# Replacements in a nanobody against a Moraxella DUF402 protein

The target is the DUF402 domain-containing protein from Moraxella catarrhalis.

Target sequence: MIVKFIARNNQYNDWLIKDKLYIVLDIYFNFYDKKIEIVVKSEDNHTPYVFDLSDFEIINSDLPQNWNFILHDNESVSLRPKEFLNEFWEEFHDGNPEYEKIFWDVYRKLEEFYIAQALFL

Starting nanobody, numbered sequentially rather than by an antibody scheme: QVQLVESGGGLVQAGGSLRLSCAVSGRTSSINIMGWFRQAPGKEREFVAGINWKDGDTYVADSAKGRFTISRDNAKNSVYLQMDSLKPEDTALYYCAASILMMPFENFRPSRADYWGQGTQVTVSS

Structure prediction before any mutation:
């Protein structure tokens, strides 16, 4: 999924750039707070951040075929690349070099997926 | 695997002060954000204050702004909530929480916390 950040009152200026496109890395349907939440690679040293989808415009709604559906015990739902399952985010944020390599490999594959679609549209 | 243990709760008179502590152990380098939440009887957990575990930036909810201060001690792997000018409305069970993911503090909801402490009771008498 590709989203465009809709800046409102200088919200998130440290992490996002107004009208810039971002590749979505993870989608969480938060039924407790009635929010759809997304992970994008931020402007803060490429750190992945969680944001509310309502702060963005969806530009491309397509997802790659290798994304997994996860039903959580609290009835919440996630959609993410299978490489990001299990303890991926824990290992990544711990600074494990193998998991940092996996992150960038997945990110580049997502870039290629959306570039290829633009060539056929 | 992160463990959080709160301490420092108790009974205090209105206008008094307390300092809550959260001892953090286990895989602490994987944490991005920590905070304090509170739950009054018959209410949902609400955000009180948060700290960016990596850079030390802090945020305090409007209900506690100017009265509460969040801080950390890197040497002790601890987070503190200094609570000044306490009101009866501050009576609650106070929880320490941590998230593996980074987010703006306004998005740090109870459902986004990956780890919770057991809670420490704060009671403010009139």

Every structure and outcome here is a model's prediction, with no binding measurement behind it.

## Round 1: R112→L

Q: What happens when leucine replaces R112 in the binder's CDR3 loop?

A: The design ranks worse, so the starting nanobody remains the current lead. Leucine still lies against target E37 and V50 but cannot make arginine's salt bridge with E37. Losing that charge pair probably matters, although binder L101, M103 and E106 also lose contacts.

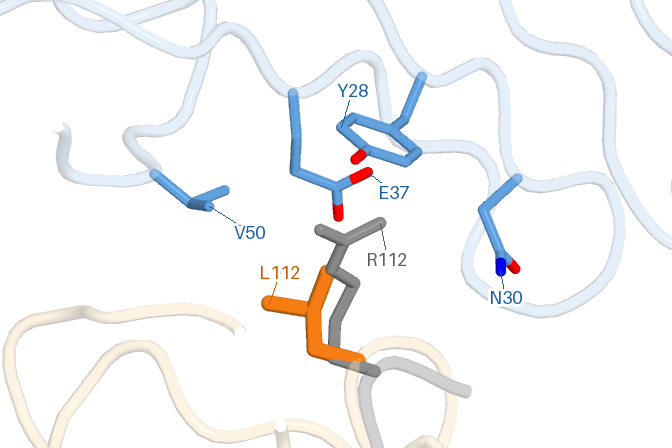
R112→L, with the old side chain gray, the new one orange, and target Y28, N30, E37 and V50 blue. Dashes in these pictures mark polar contacts in a single prediction; the discussion ignores those that don't recur across predictions.

## Round 2: S29→G + E106→G

Q: How does the binder fare with glycine at both position 29 in CDR1 and position 106 in CDR3?

A: It ranks better, and both replacements carry forward. S29 hydrogen-bonds to target D94, whereas G29 only grazes H93 and D94. E106 hydrogen-bonds to target Q11 and Y12, whereas G106 has no lasting contact. These losses do not explain the gain, and neither replacement can be credited alone.

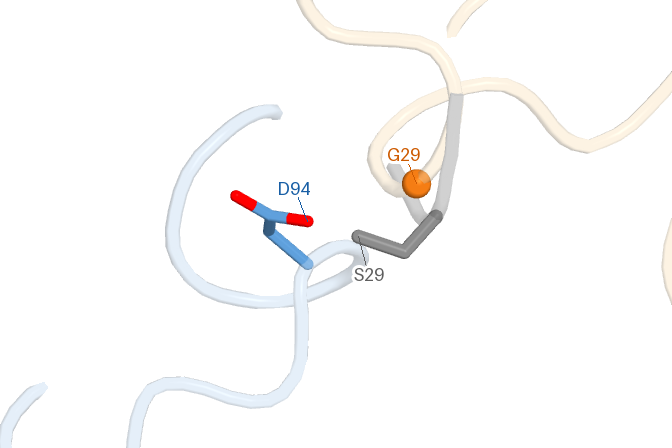
S29→G beside target D94.

## Round 3: S30→K

Q: What does lysine do in place of the binder's S30, in CDR1?

A: This variant ranks far worse and is dropped. Serine rests against target E90, and lysine might seem a natural partner for that acid. With lysine, however, the binder cannot be placed reliably, so there are no new contacts to interpret.

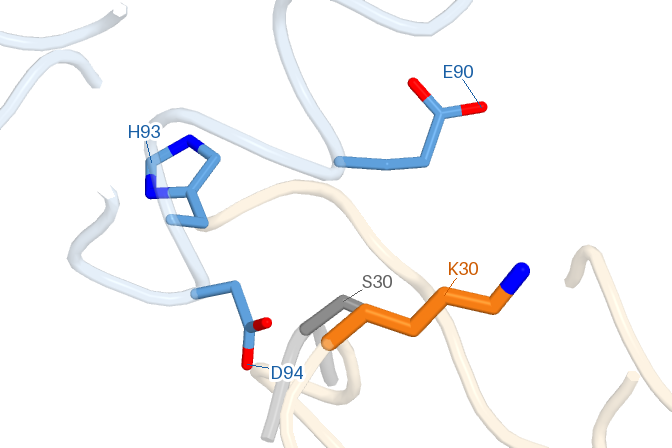
S30→K near target E90, H93 and D94.

## Round 4: M102→L

Q: Suppose M102 in CDR3 becomes leucine. What follows?

A: A worse ranking, so methionine stays. Both residues lean on target Y49 and make a backbone-to-backbone hydrogen bond with target V50. The contacts leave the difference unexplained, though flexible, unbranched methionine may fit the aromatic ring more closely.

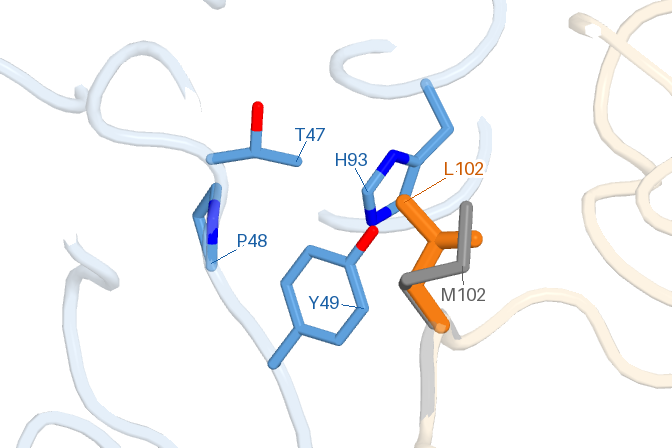
M102→L with target T47, P48, Y49 and H93.

## Round 5: S30→K + P104→G

Q: What comes of pairing lysine at binder position 30 with glycine at 104 in CDR3?

A: The pair ranks far worse, and neither is kept. In the current lead, S30 touches target E90, and P104 nestles among the target's aromatic Y12, W15 and F51. The variant yields no trustworthy arrangement of the complex. Since S30→K does that alone, the cost of removing the proline is unknown.

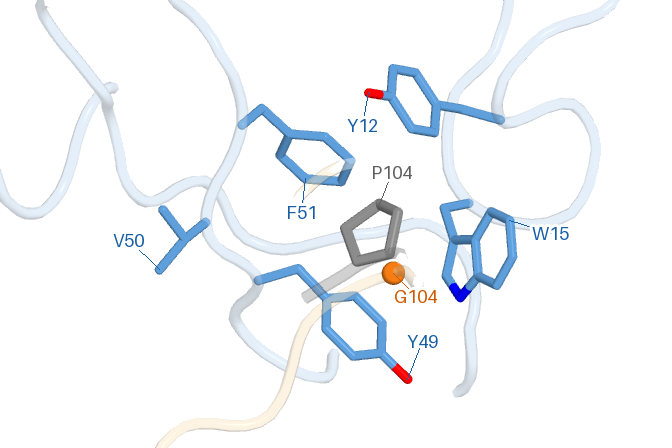
P104→G among target Y12, W15, Y49, V50 and F51.

## Round 6: L101→M

Q: How does methionine compare with leucine at CDR3 position 101?

A: Methionine ranks better and joins the current lead. It preserves leucine's contacts with target V50 and W89 and also reaches V39. The longer, more pliable chain probably fills this hydrophobic patch between the target's strands and helix more completely.

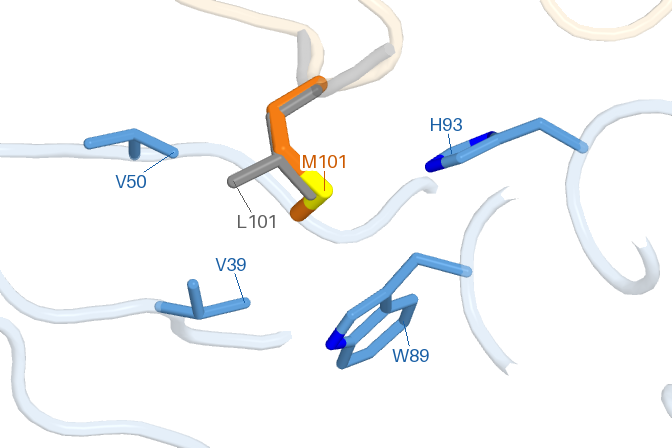
L101→M with target V39, V50, W89 and H93.

## Round 7: S30→A

Q: And if the binder's S30 becomes alanine?

A: The ranking is about the same, and serine is retained. Alanine sits against target E90 as serine does, while binder R27 picks up a contact with target E91. The serine hydroxyl appears to contribute little.

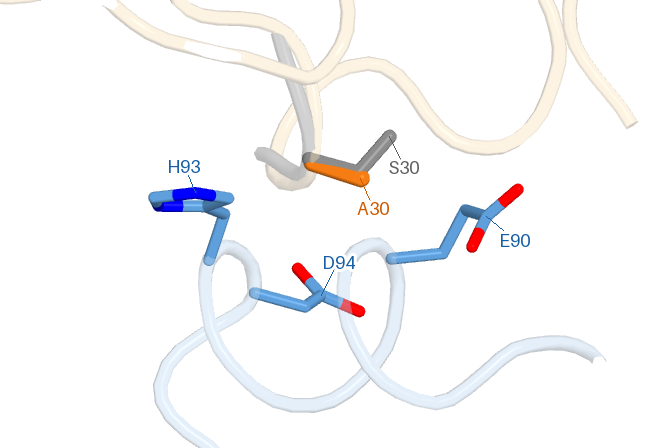
S30→A near target E90, H93 and D94.

## Round 8: S111→G

Q: What is the effect of turning S111 in CDR3 into glycine?

A: The result ranks better and becomes the current lead. Serine hydrogen-bonds to target N30 and D33; glycine uses its backbone to bond with target Y28, D33 and N74. Nearby, binder N107 gains a hydrogen bond to the backbone of target V50, and binder P110 meets target Y32. Glycine's small size and backbone freedom may let this stretch of loop settle closer.

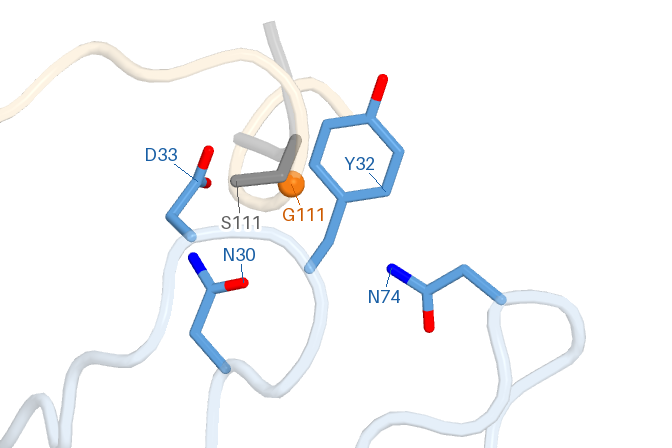
S111→G with target N30, Y32, D33 and N74.

## Round 9: M101→Y + G111→R

Q: Where does CDR3 with tyrosine at 101 and arginine at 111 leave the design?

A: It ranks worse, so M101 and G111 remain. Tyrosine touches target V50 and W89 but misses V39. Arginine trades glycine's backbone bonds for contacts with target N30 and Y32 and salt bridges to D73 and E75. Binder I100 gains a backbone hydrogen bond to target H93, while binder P110 leaves target Y32. Either replacement, or both, could be responsible.

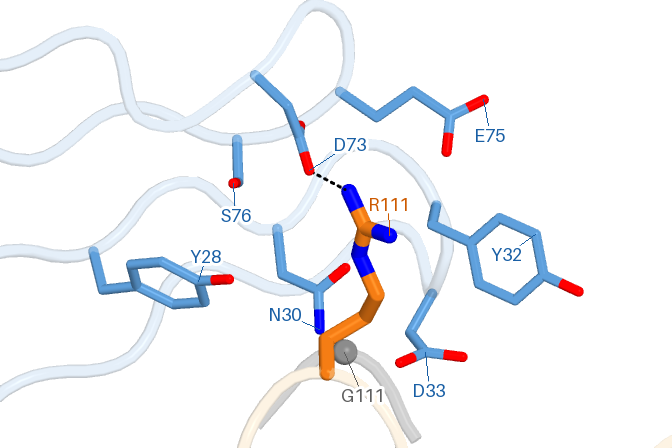
G111→R with target Y28, N30, Y32, D33, D73 and E75.

## Round 10: N107→M

Q: What if methionine takes over from N107 in CDR3?

A: The two rank about level, and the current lead stands. Asparagine hydrogen-bonds to target Y12 and the V50 backbone, whereas methionine lies across target E37, V50, F51 and D52. Binder P104 and R112 also add contacts, with target Y49 and E37 respectively. The new packing plausibly offsets the lost hydrogen bonds.

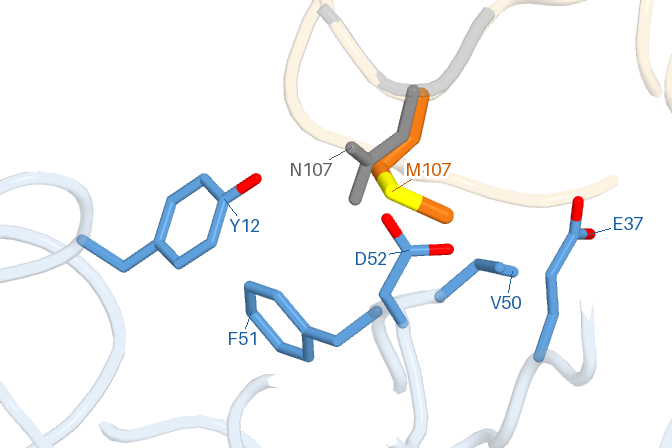
N107→M with target Y12, E37, V50, F51 and D52.

## Round 11: S30→Q

Q: How does glutamine do at binder position 30?

A: The ranking hardly moves, so serine stays. Glutamine keeps the contact with target E90 and extends to D94, without evident benefit. Because both alanine and glutamine are tolerated, lysine's result may reflect its charge or particular shape more than a simple lack of room.

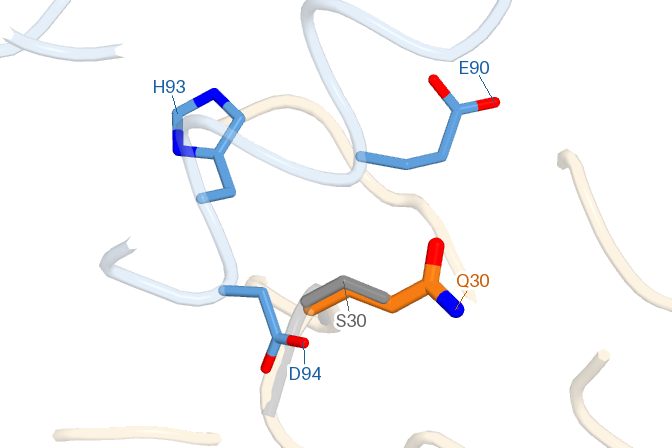
S30→Q near target E90, H93 and D94.

## Round 12: Y115→F

Q: What changes when Y115 in CDR3 loses its hydroxyl to become phenylalanine?

A: The design ranks much as before, and the replacement is not adopted. Y115 hydrogen-bonds to target E90 in the starting design but has no persistent target contact in the current lead. Phenylalanine has none either, which probably explains the tie.

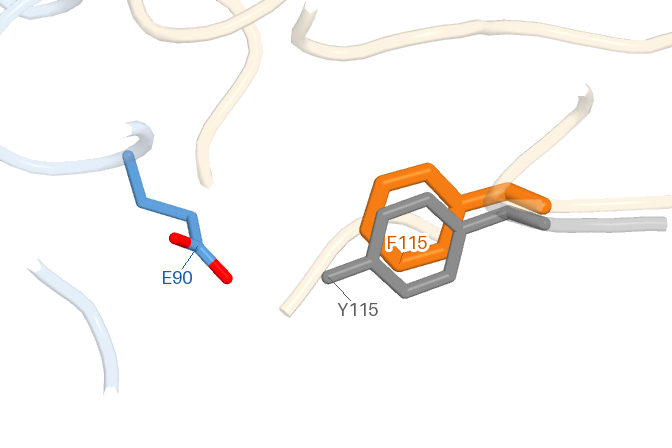
Y115→F with target E90.

## Round 13: P110→G

Q: What does glycine do in place of P110 in CDR3?

A: It ranks far worse, and proline is kept. Proline rests on target Y32, while glycine merely brushes target D33 and K35. Farther away, binder N32 loses its hold on target H93, and binder N107 its bond to target V50. New contacts appear, including binder framework R45 against target Y32. Such widespread change suggests that proline's rigid ring helps position the loop.

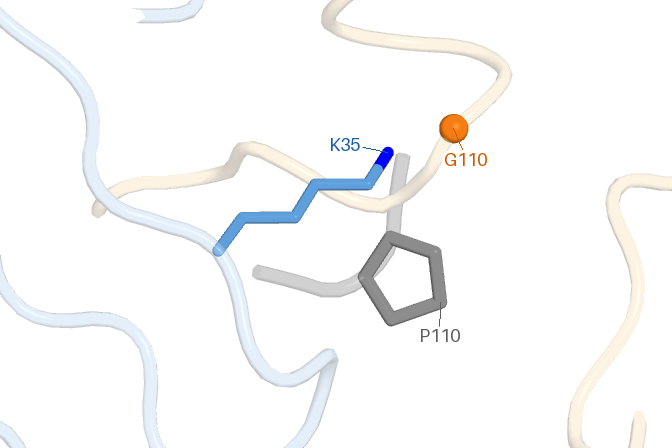
P110→G near target K35, with the old binder laid onto the new pose.

## Round 14: N107→Y

Q: How does the binder respond to tyrosine at position 107?

A: It ranks worse, leaving asparagine in place. Tyrosine hydrogen-bonds to target Y12 and D55 and presses against Y12, F51 and D52, but lacks asparagine's bond to the V50 backbone. Methionine gives up that bond without penalty, so its loss is an incomplete explanation. The stiff, bulky ring may be harder to accommodate.

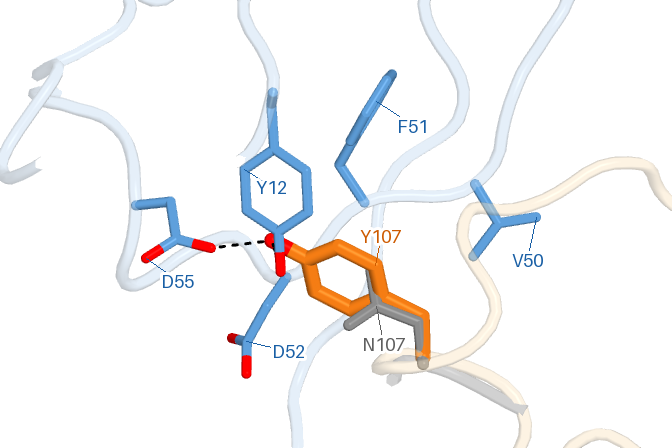
N107→Y with target Y12, V50, F51, D52 and D55.

## Round 15: M102→F + G111→S

Q: What results from phenylalanine at binder position 102 together with a return to serine at 111?

A: The combination ranks far worse and is set aside. Phenylalanine keeps methionine's contacts with target Y49 and V50 and adds T47. Serine again bonds to target N30 and D33, and the N107 and P110 contacts that came with glycine vanish. Round 8 suggests that serine accounts for some of the drop; phenylalanine's share is not isolated.

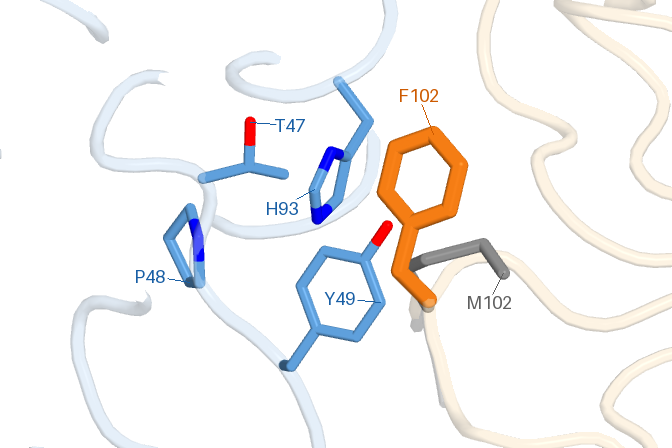
M102→F with target T47, P48, Y49 and H93.

## Round 16: P110→R

Q: What about arginine in place of the binder's P110?

A: This ranks far worse, and the current lead is unchanged. Proline contacts target Y32, but the arginine variant's placement is too uncertain to assign contacts. With glycine also faring badly, the likely need is for proline's shape and backbone restraint.

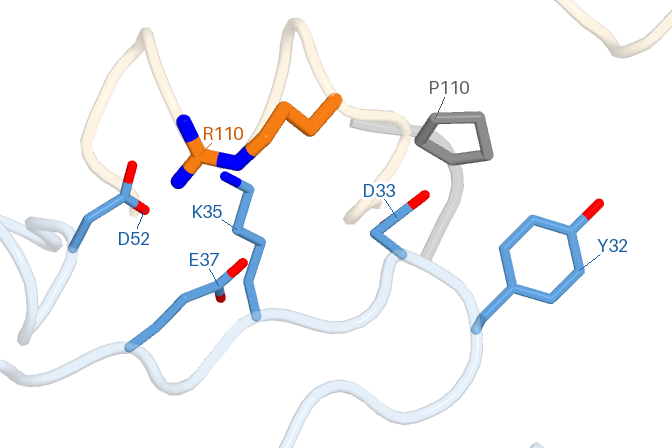
P110→R laid onto the earlier design's pose, with target Y32, D33, K35, E37 and D52.

## The resulting design

The best design overall comes from round 8 and carries S29→G + L101→M + E106→G + S111→G. It ranks far better than the start, and its interface is predicted with confidence.

Final sequence: QVQLVESGGGLVQAGGSLRLSCAVSGRTGSINIMGWFRQAPGKEREFVAGINWKDGDTYVADSAKGRFTISRDNAKNSVYLQMDSLKPEDTALYYCAASIMMMPFGNFRPGRADYWGQGTQVTVSS

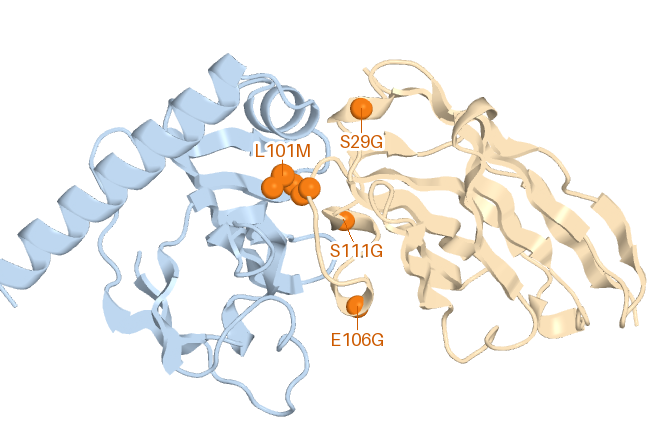
The whole final complex, with the target pale blue, the binder pale orange, and side chains that differ from the start as orange spheres.

## What this target wants from a binder

The predictions favor a hydrophobic CDR3 center, with methionine at 101 reaching target V39, V50 and W89, and methionine at 102 lying on Y49. Binder I100, M103 and P104 complete this surface, though none is tested alone.

Further along, they favor proline at 110 against target Y32, glycine at 111 for backbone hydrogen bonds, and arginine at 112 paired with target E37. Position 107 accepts asparagine or methionine. The modelled interface also includes salt bridges from binder R27 and R109 to target acids, and a hydrogen bond from binder N32 to target H93, all untested by replacement.

Glycines at binder 29 and 106 are favored as a pair, position 30 tolerates neutral serine, alanine or glutamine, and 115 takes tyrosine or phenylalanine. The predictions argue against lysine at 30, leucine at 102 or 112, tyrosine at 107, and glycine or arginine at 110, as well as M101→Y + G111→R and M102→F + G111→S.